The target is a bacterial DUF2513 domain-containing protein.

Target sequence: MKRDMELIRKLLFAMEDNPCQLAIDGYDKEVVKYHALLLIEGGLLDGKVSNTLENTSAVPSNIHVNRLTWDGHEFLDNIRRDEIWNTIKSEFKGASISTIFSIGKELAEGFAKKKLRSIIGE

Starting nanobody, numbered sequentially along the chain: QVQLVESGGGLVQAGGSLRLSCAASGSDFIIVKMGWYRQAPGKERELVAAINIVGVTEYADSVKGRFTISRDNAKNTVYLQMNSLKPEDTAVYYCNFGVLLERGGRVRRYDYWGKGTPVTVSS

In silico complex, binder last:
Amino acid sequence: MKRDMELIRKLLFAMEDNPCQLAIDGYDKEVVKYHALLLIEGGLLDGKVSNTLENTSAVPSNIHVNRLTWDGHEFLDNIRRDEIWNTIKSEFKGASISTIFSIGKELAEGFAKKKLRSIIGE
Amino acid sequence: QVQLVESGGGLVQAGGSLRLSCAASGSDFIIVKMGWYRQAPGKERELVAAINIVGVTEYADSVKGRFTISRDNAKNTVYLQMNSLKPEDTAVYYCNFGVLLERGGRVRRYDYWGKGTPVTVSS
């Protein structure tokens, strides 16, 4: 199953708002569960997964998300800025979740320095 | 693995110019920062110039207006154009690349350094 970057962003916002429902309009349940699993494995969501004995797919039978992790909140705060998110999507879309998280931090530092320079007239 | 190759140093008279370059080679890394540092005899290594992932530059006060950092992303290369050189600019110049690498399933920031290129500015 291919990763959908728009779903990743939408899912993080949804879990910040209300983690009780793992559903995103316009996406199949299995696709949402797969992306939730990726985010748990990447350390951005805290949650639990379980499988029935009959399940042979990479998508778990059940997922429960408790909350965003500390890293999940940091990443979401960084990607609220369209300039950071658009850079990730255009230049780093094939990178792992942990790599994208690290890139998000570097971009946030870079743009913060740019903003500081404009405020102090450099 | 990342390997840095510096060039462009040497001996120059005061008021002259030099252009340093540093190229990174290797695979499976993401460059997030490039910079130049220098170390004069008996002094600590100091930042000269840096350029970050979004293209923001910073310079030491002692070189502002005289030195220009630039990069060629296609070649993984950073440059330092040094104009109006002074005897105080005499030092060994080191390039530094900040990179993201995956090792053992973990992505971490690493700093790589060149071996240094000597610059001597005579009066």

All structures and effects described here come from a prediction model, and real binding may differ.

In the starting binder's CDR2 loop, V54 packs against target G110 and F111, and V56 against target K114 and R117. Are V54P and V56T expected to reduce binding?

Prediction: Yes, they reduce it. P54 adds target L107, but T56 loses target R117 and binder I53 loses target E106. Rigid proline or polar threonine may unsettle the loop's fit. The starting binder remains the best design so far, the base and comparison for each new design.

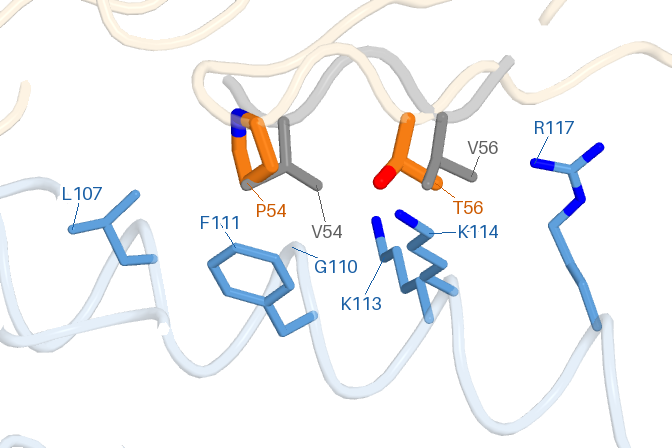
V54P and V56T beside target L107, G110, F111, K114 and R117, with old side chains gray, new ones orange and the target blue. Throughout, dashed lines are the polar contacts of just the one model drawn; the text follows the consensus of the predictions, so the two can differ.

Binder N52 grazes target G110 and K113, while R109 in CDR3 forms a salt bridge with target E106. How do N52W and R109L affect predicted binding strength?

Prediction: It decreases sharply, and the model cannot place the binder reliably. Leucine cannot form the salt bridge, and tryptophan may be too large for position 52. Both changes are dropped.

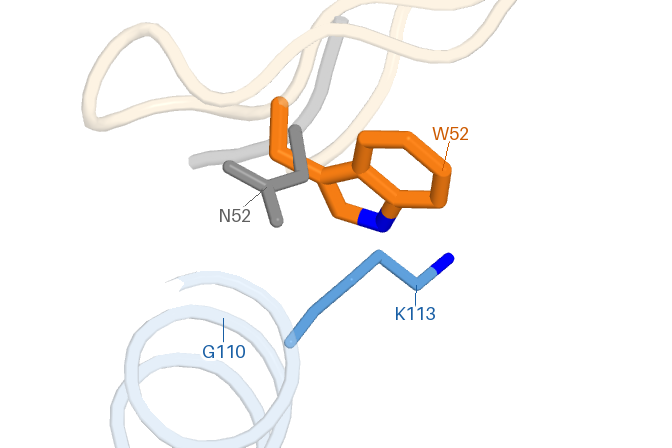
N52W near target G110 and K113, overlaid on the earlier pose.

Binder E58 forms a salt bridge with target K113, and L100 in CDR3 rests on target S102 and I103. Is the E58Y, L100Y variant predicted to bind worse?

Prediction: Yes, far worse, with no dependable pose. Losing the charge pair could be responsible, as could pressing an aromatic ring against the target helix. Neither change stays.

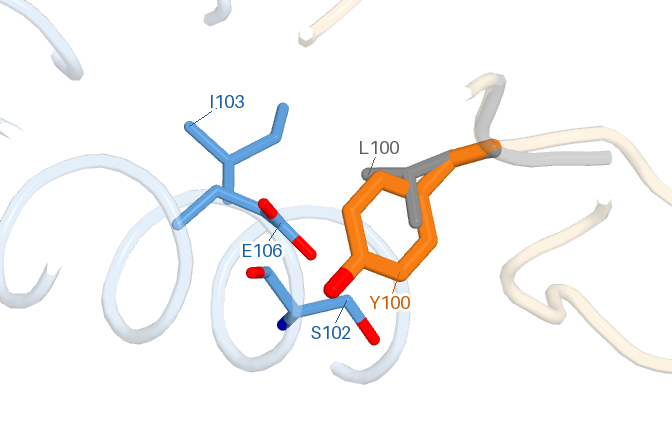
L100Y near target S102, I103 and E106, overlaid on the earlier pose.

Binder I30 in CDR1 touches target F92, I53 touches target E106 and L107, and V107 touches target S98 and T99. What is the model's verdict on I30V, I53L and V107I: tighter, looser or the same?

Prediction: Much looser, and the binder's placement becomes uncertain. All three changes keep hydrophobic character, which suggests that exact shape matters at one or more of these sites. All are discarded.

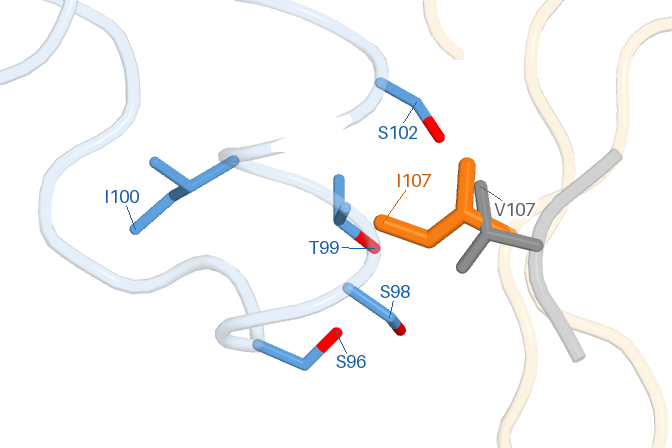
V107I near target S98, T99 and S102, overlaid on the earlier pose.

The backbone of binder T57 hydrogen-bonds to target R117, and E58 pairs with target K113. Do T57I and E58D send predicted binding up, down or leave it flat?

Prediction: Up. I57 keeps the backbone bond, D58 forms salt bridges with both target K113 and R117, and binder K33 no longer sits close to the like charge of target K113. The shorter acid may fit better between the two basic residues, though isoleucine could also contribute. This becomes the best design so far.

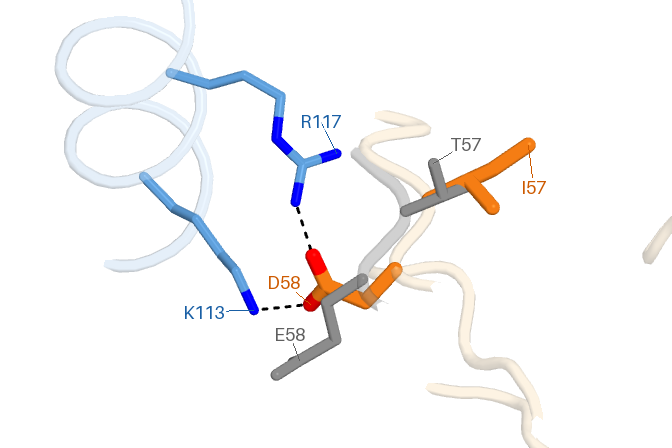
T57I and E58D beside target K113 and R117.

Binder I30 rests on target F92, and V56 now lies against target K113, K114 and R117. Are I30M and V56F expected to reduce binding?

Prediction: Yes, they reduce it. M30 also reaches target I103, F56 keeps valine's partners, and the backbone of binder V107 gains hydrogen bonds to target S98 and S102. However, D58 loses its salt bridge to target K113, perhaps disturbed by the nearby ring. Both changes are dropped.

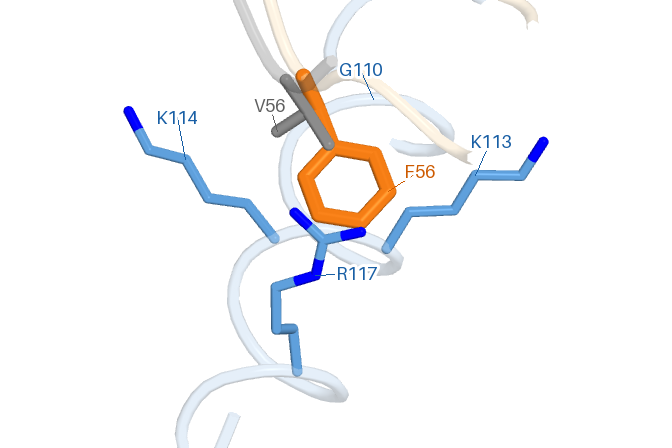
V56F among target G110, K113, K114 and R117.

Binder I57 bonds to target R117 through its backbone, while D111 in CDR3 has no steady target contact. What impact do I57L and D111S have on predicted binding strength?

Prediction: It is essentially unaffected. L57 makes the same bond, which needs no particular side-chain group, and S111 also lacks a steady contact. The best design so far keeps I57 and D111.

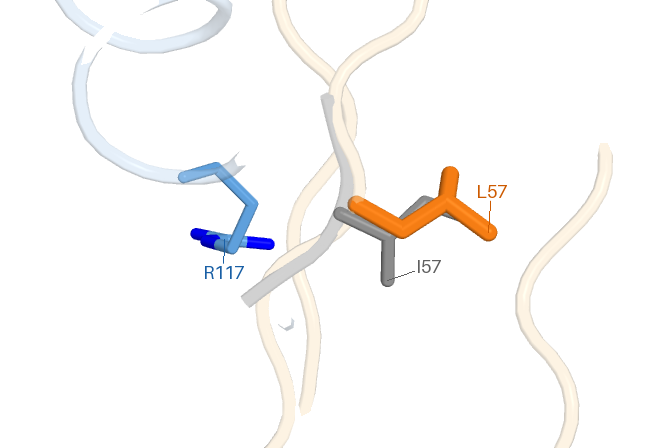
I57L beside target R117.

Binder D58 bridges target K113 and R117, and L100 packs against target S102 and I103. Will the D58G, L100F variant bind worse in the model?

Prediction: Yes, much worse, and no reliable pose emerges. As with the two tyrosines, the acid at 58 disappears just as a ring arrives at 100, so their effects cannot be separated. Neither change is kept.

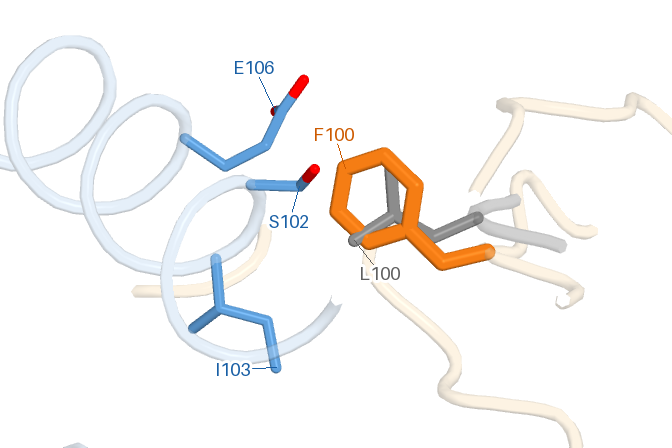
L100F near target S102, I103 and E106, overlaid on the earlier pose.

Binder N52 lightly touches target G110 and K113, and I57 holds target R117 by its backbone. With N52S and I57E, is predicted binding tighter, looser or the same?

Prediction: Looser. S52 brushes only target G110, and E57 keeps the backbone bond without gaining a salt bridge. These small differences do not clearly explain the decline. Both changes are set aside.

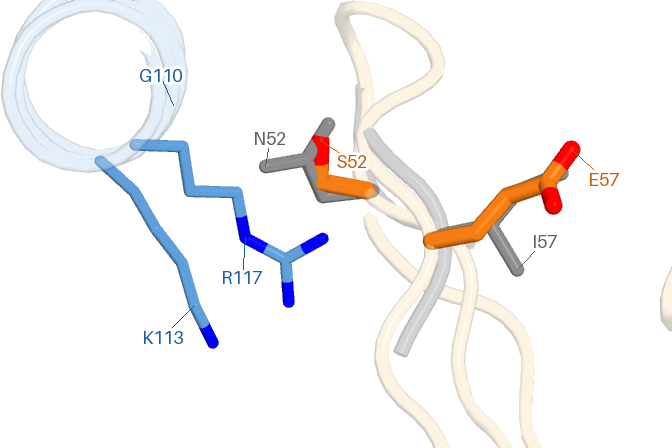
N52S and I57E near target G110, K113 and R117.

Binder I30 contacts target F92, and I57 has its backbone bond to target R117. Up, down or flat: what do I30L and I57Y do to predicted binding?

Prediction: Down. L30 adds target I103, and the backbone of binder V107 bonds to target S102. But Y57 only grazes target R117 and V56 loses target K113, suggesting that the ring shifts CDR2 away. Neither change stays.

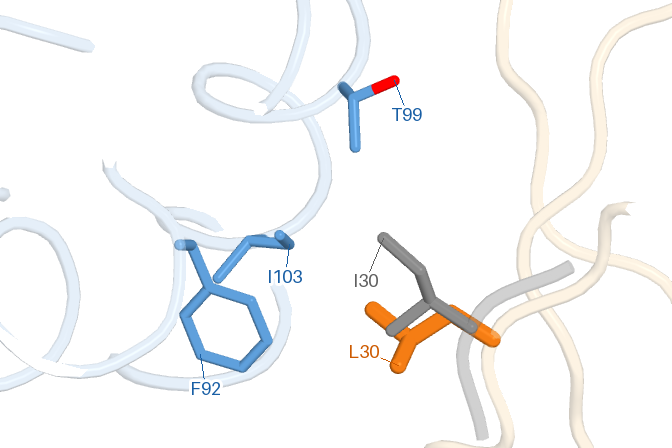
I30L beside target F92, T99 and I103.

Binder D28 in CDR1 has no steady target contact, and V107 packs against target S98 and T99. Are D28N and V107T expected to reduce binding?

Prediction: No, they increase it. T107 hydrogen-bonds to target S98 and T99, with backbone atoms taking part, and also packs against target S102. Binder E102 gains a hydrogen bond to target S96. Threonine keeps valine's shape and adds a hydroxyl, which probably suits this hydroxyl-rich patch. N28 has no steady contact, though an indirect effect is possible. This is the new best design so far.

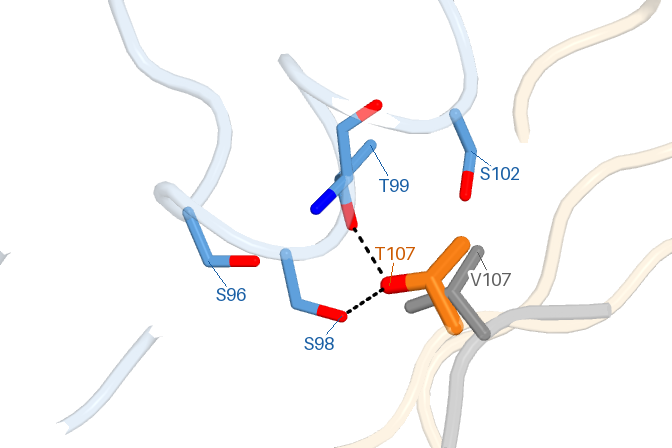
V107T beside target S96, S98, T99 and S102.

Binder V32 packs against target E106, I53 against target E106 and L107, and V56 against target K113, K114 and R117. How do V32N, I53K and V56E affect predicted binding strength?

Prediction: It decreases steeply, leaving no trustworthy pose. Charged neighbours do not necessarily call for polar partners: the original residues probably pack on the carbon stems of those side chains, where burying a polar group is costly. All three changes are dropped.

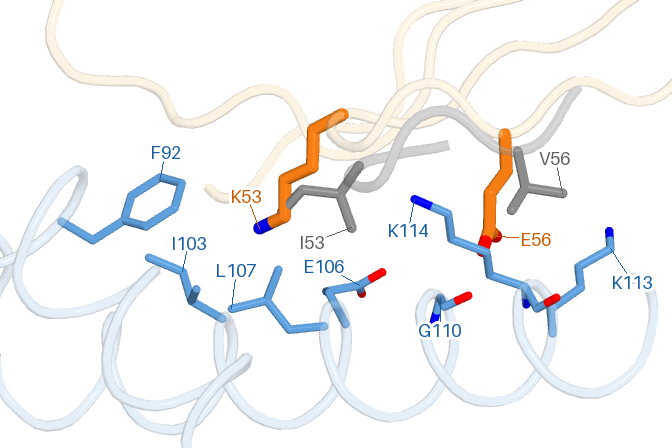
I53K and V56E near target E106, L107, K113 and K114, overlaid on the earlier pose.

Binder I53 sits on target E106 and L107, and V54 on target G110 and F111. Is the I53N, V54Y variant predicted to bind worse?

Prediction: Yes, far worse, with its placement uncertain. Asparagine gives up hydrophobic surface, and tyrosine may overfill the shallow space that glycine leaves on the target helix. Neither is carried forward.

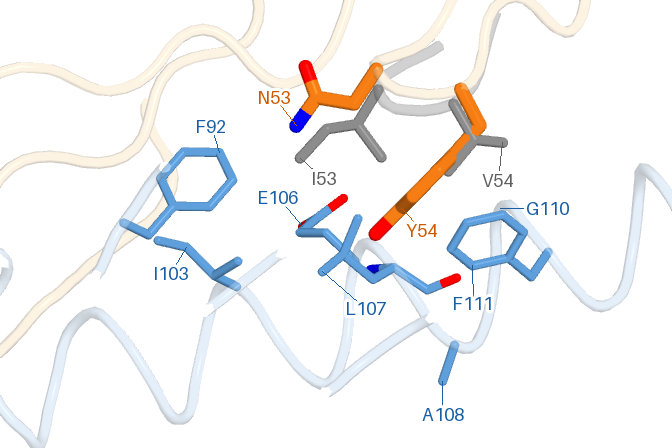
I53N and V54Y near target E106, L107, G110 and F111, overlaid on the earlier pose.

Binder I30 touches target F92, E102 hydrogen-bonds to target S96, and G105 skims target S98. What is the model's verdict on I30T, E102T and G105Y: tighter, looser or the same?

Prediction: Looser. T30 and Y105 keep the old contacts, but T102 bonds to target T99 instead of S96, and T107 loses its backbone bond to target S98. A disturbed CDR3 hydrogen-bond network is one plausible cause. All three are discarded.

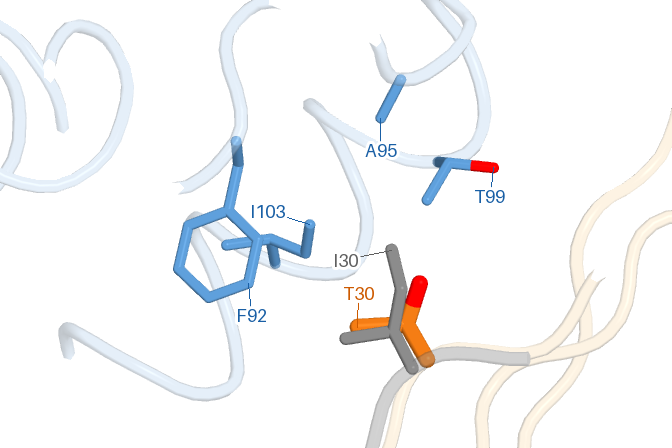
I30T beside target F92, A95, T99 and I103.

Binder G98, G104 and D111, all in CDR3, have no steady target contacts. Do G98A, G104R and D111G send predicted binding up, down or leave it flat?

Prediction: Up. None of the new residues touches the target steadily either, but binder G105 gains a backbone hydrogen bond to target S98. Adding and removing glycines alters the shapes a loop can take, so the effect is probably indirect. All three enter the best design so far.

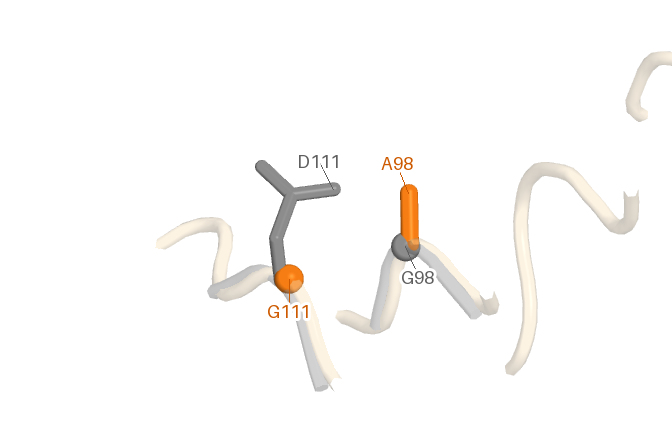
G98A and D111G, with no target residue close enough to draw.

Binder I53 packs against target E106 and L107, and D58 pairs with target K113 and R117. Are I53R and D58Q expected to reduce binding?

Prediction: Yes, greatly, and the pose shifts. R53 forms a salt bridge with target E91 and rests on target F92, while neutral Q58 only brushes target R117. Binder V56 loses target K113, and G105 its bond to target S98. The new charge pair seems a poor trade for the old contacts. Both changes are dropped.

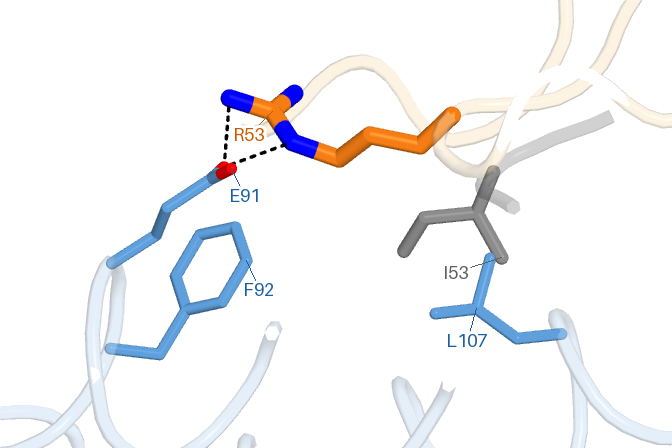
I53R with target E91, F92 and L107, the old binder overlaid on the new pose.

Binder V32 lies against target E106, and V56 against target K113, K114 and R117. What impact do V32K and V56Q have on predicted binding strength?

Prediction: It decreases sharply, even though K32 adds a salt bridge to target E106 and binder I30 and V54 gain packing. Q56 loses target R117. The contacts hardly explain so large a fall, but these sites may prefer compact, nonpolar side chains. Neither change stays.

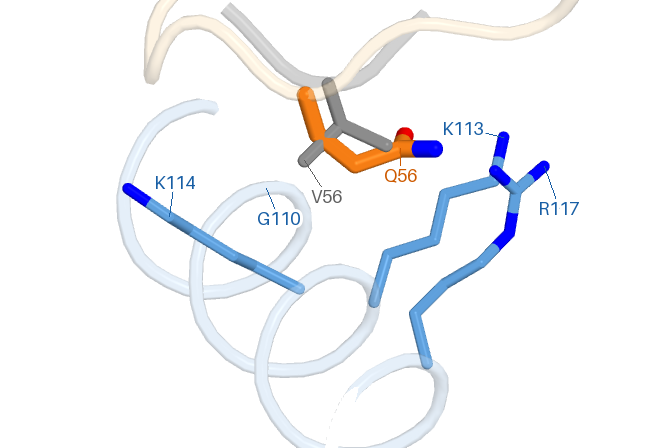
V56Q among target G110, K113, K114 and R117.

Binder N52 grazes target G110 and K113, and D58 bridges target K113 and R117. Will the N52D, D58E variant bind worse in the model?

Prediction: No, about equally. D52 keeps the light contacts, but E58 only brushes its two partners, binder K33 again nears target K113, and G105 loses its bond to target S98. The extra negative charge at 52 may compensate, or the salt bridges may matter less than they appear to. Neither change is kept.

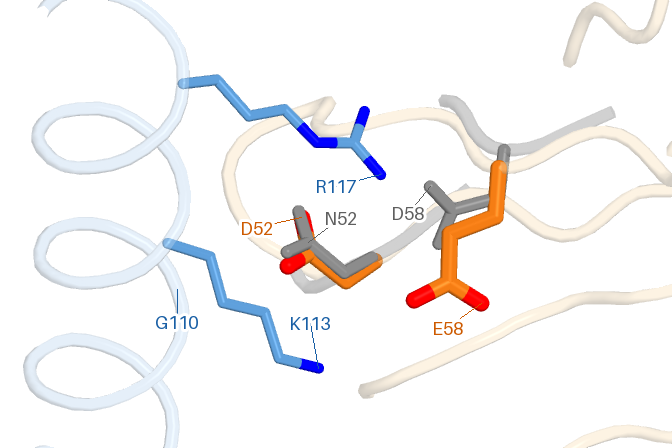
N52D and D58E near target G110, K113 and R117.

The best design overall carries D28N, T57I, E58D, G98A, G104R, V107T and D111G. It has a confidently modelled interface and is predicted to bind far better than the starting nanobody.

Final sequence: QVQLVESGGGLVQAGGSLRLSCAASGSNFIIVKMGWYRQAPGKERELVAAINIVGVIDYADSVKGRFTISRDNAKNTVYLQMNSLKPEDTAVYYCNFAVLLERRGRTRRYGYWGKGTPVTVSS

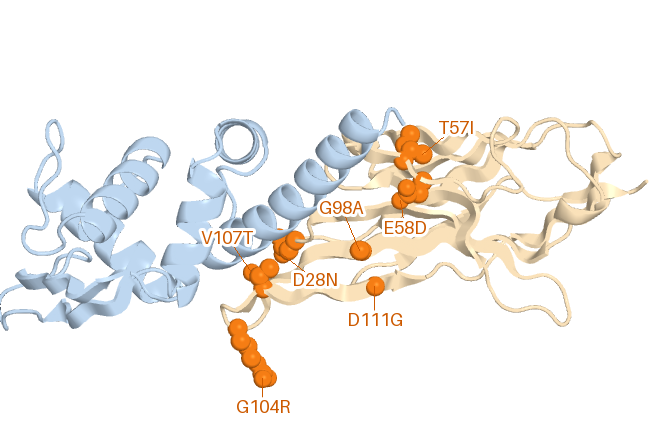
The final complex, with the target pale blue, the binder pale orange and the changed side chains as orange spheres.

What does this target want from a binder? Since changes always came in groups, the lessons for single positions are inferences. The predictions favor compact, branched hydrophobic residues: binder I30 on target F92, and V32, I53, V54, V56 and L100 along the target helix from S102 to R117. They favor complementary charges beside that packing, with an acid at binder 58 facing target K113 and R117, and binder R109 facing target E106. Isoleucine or leucine at binder 57 preserves the backbone bond to target R117. Target S96, S98 and T99 suit hydrogen-bonding partners, supplied by binder E102, the G105 backbone and T107, while CDR3 residues without contacts may help shape the loop.

The predictions disfavor aromatic rings at binder 52, 54, 56, 57 and 100, polar or charged replacements in the hydrophobic set, and loss of the acid at 58. Even a similar side chain or an added salt bridge can accompany weaker predicted binding, so preserving the existing fit appears to matter more than adding contacts.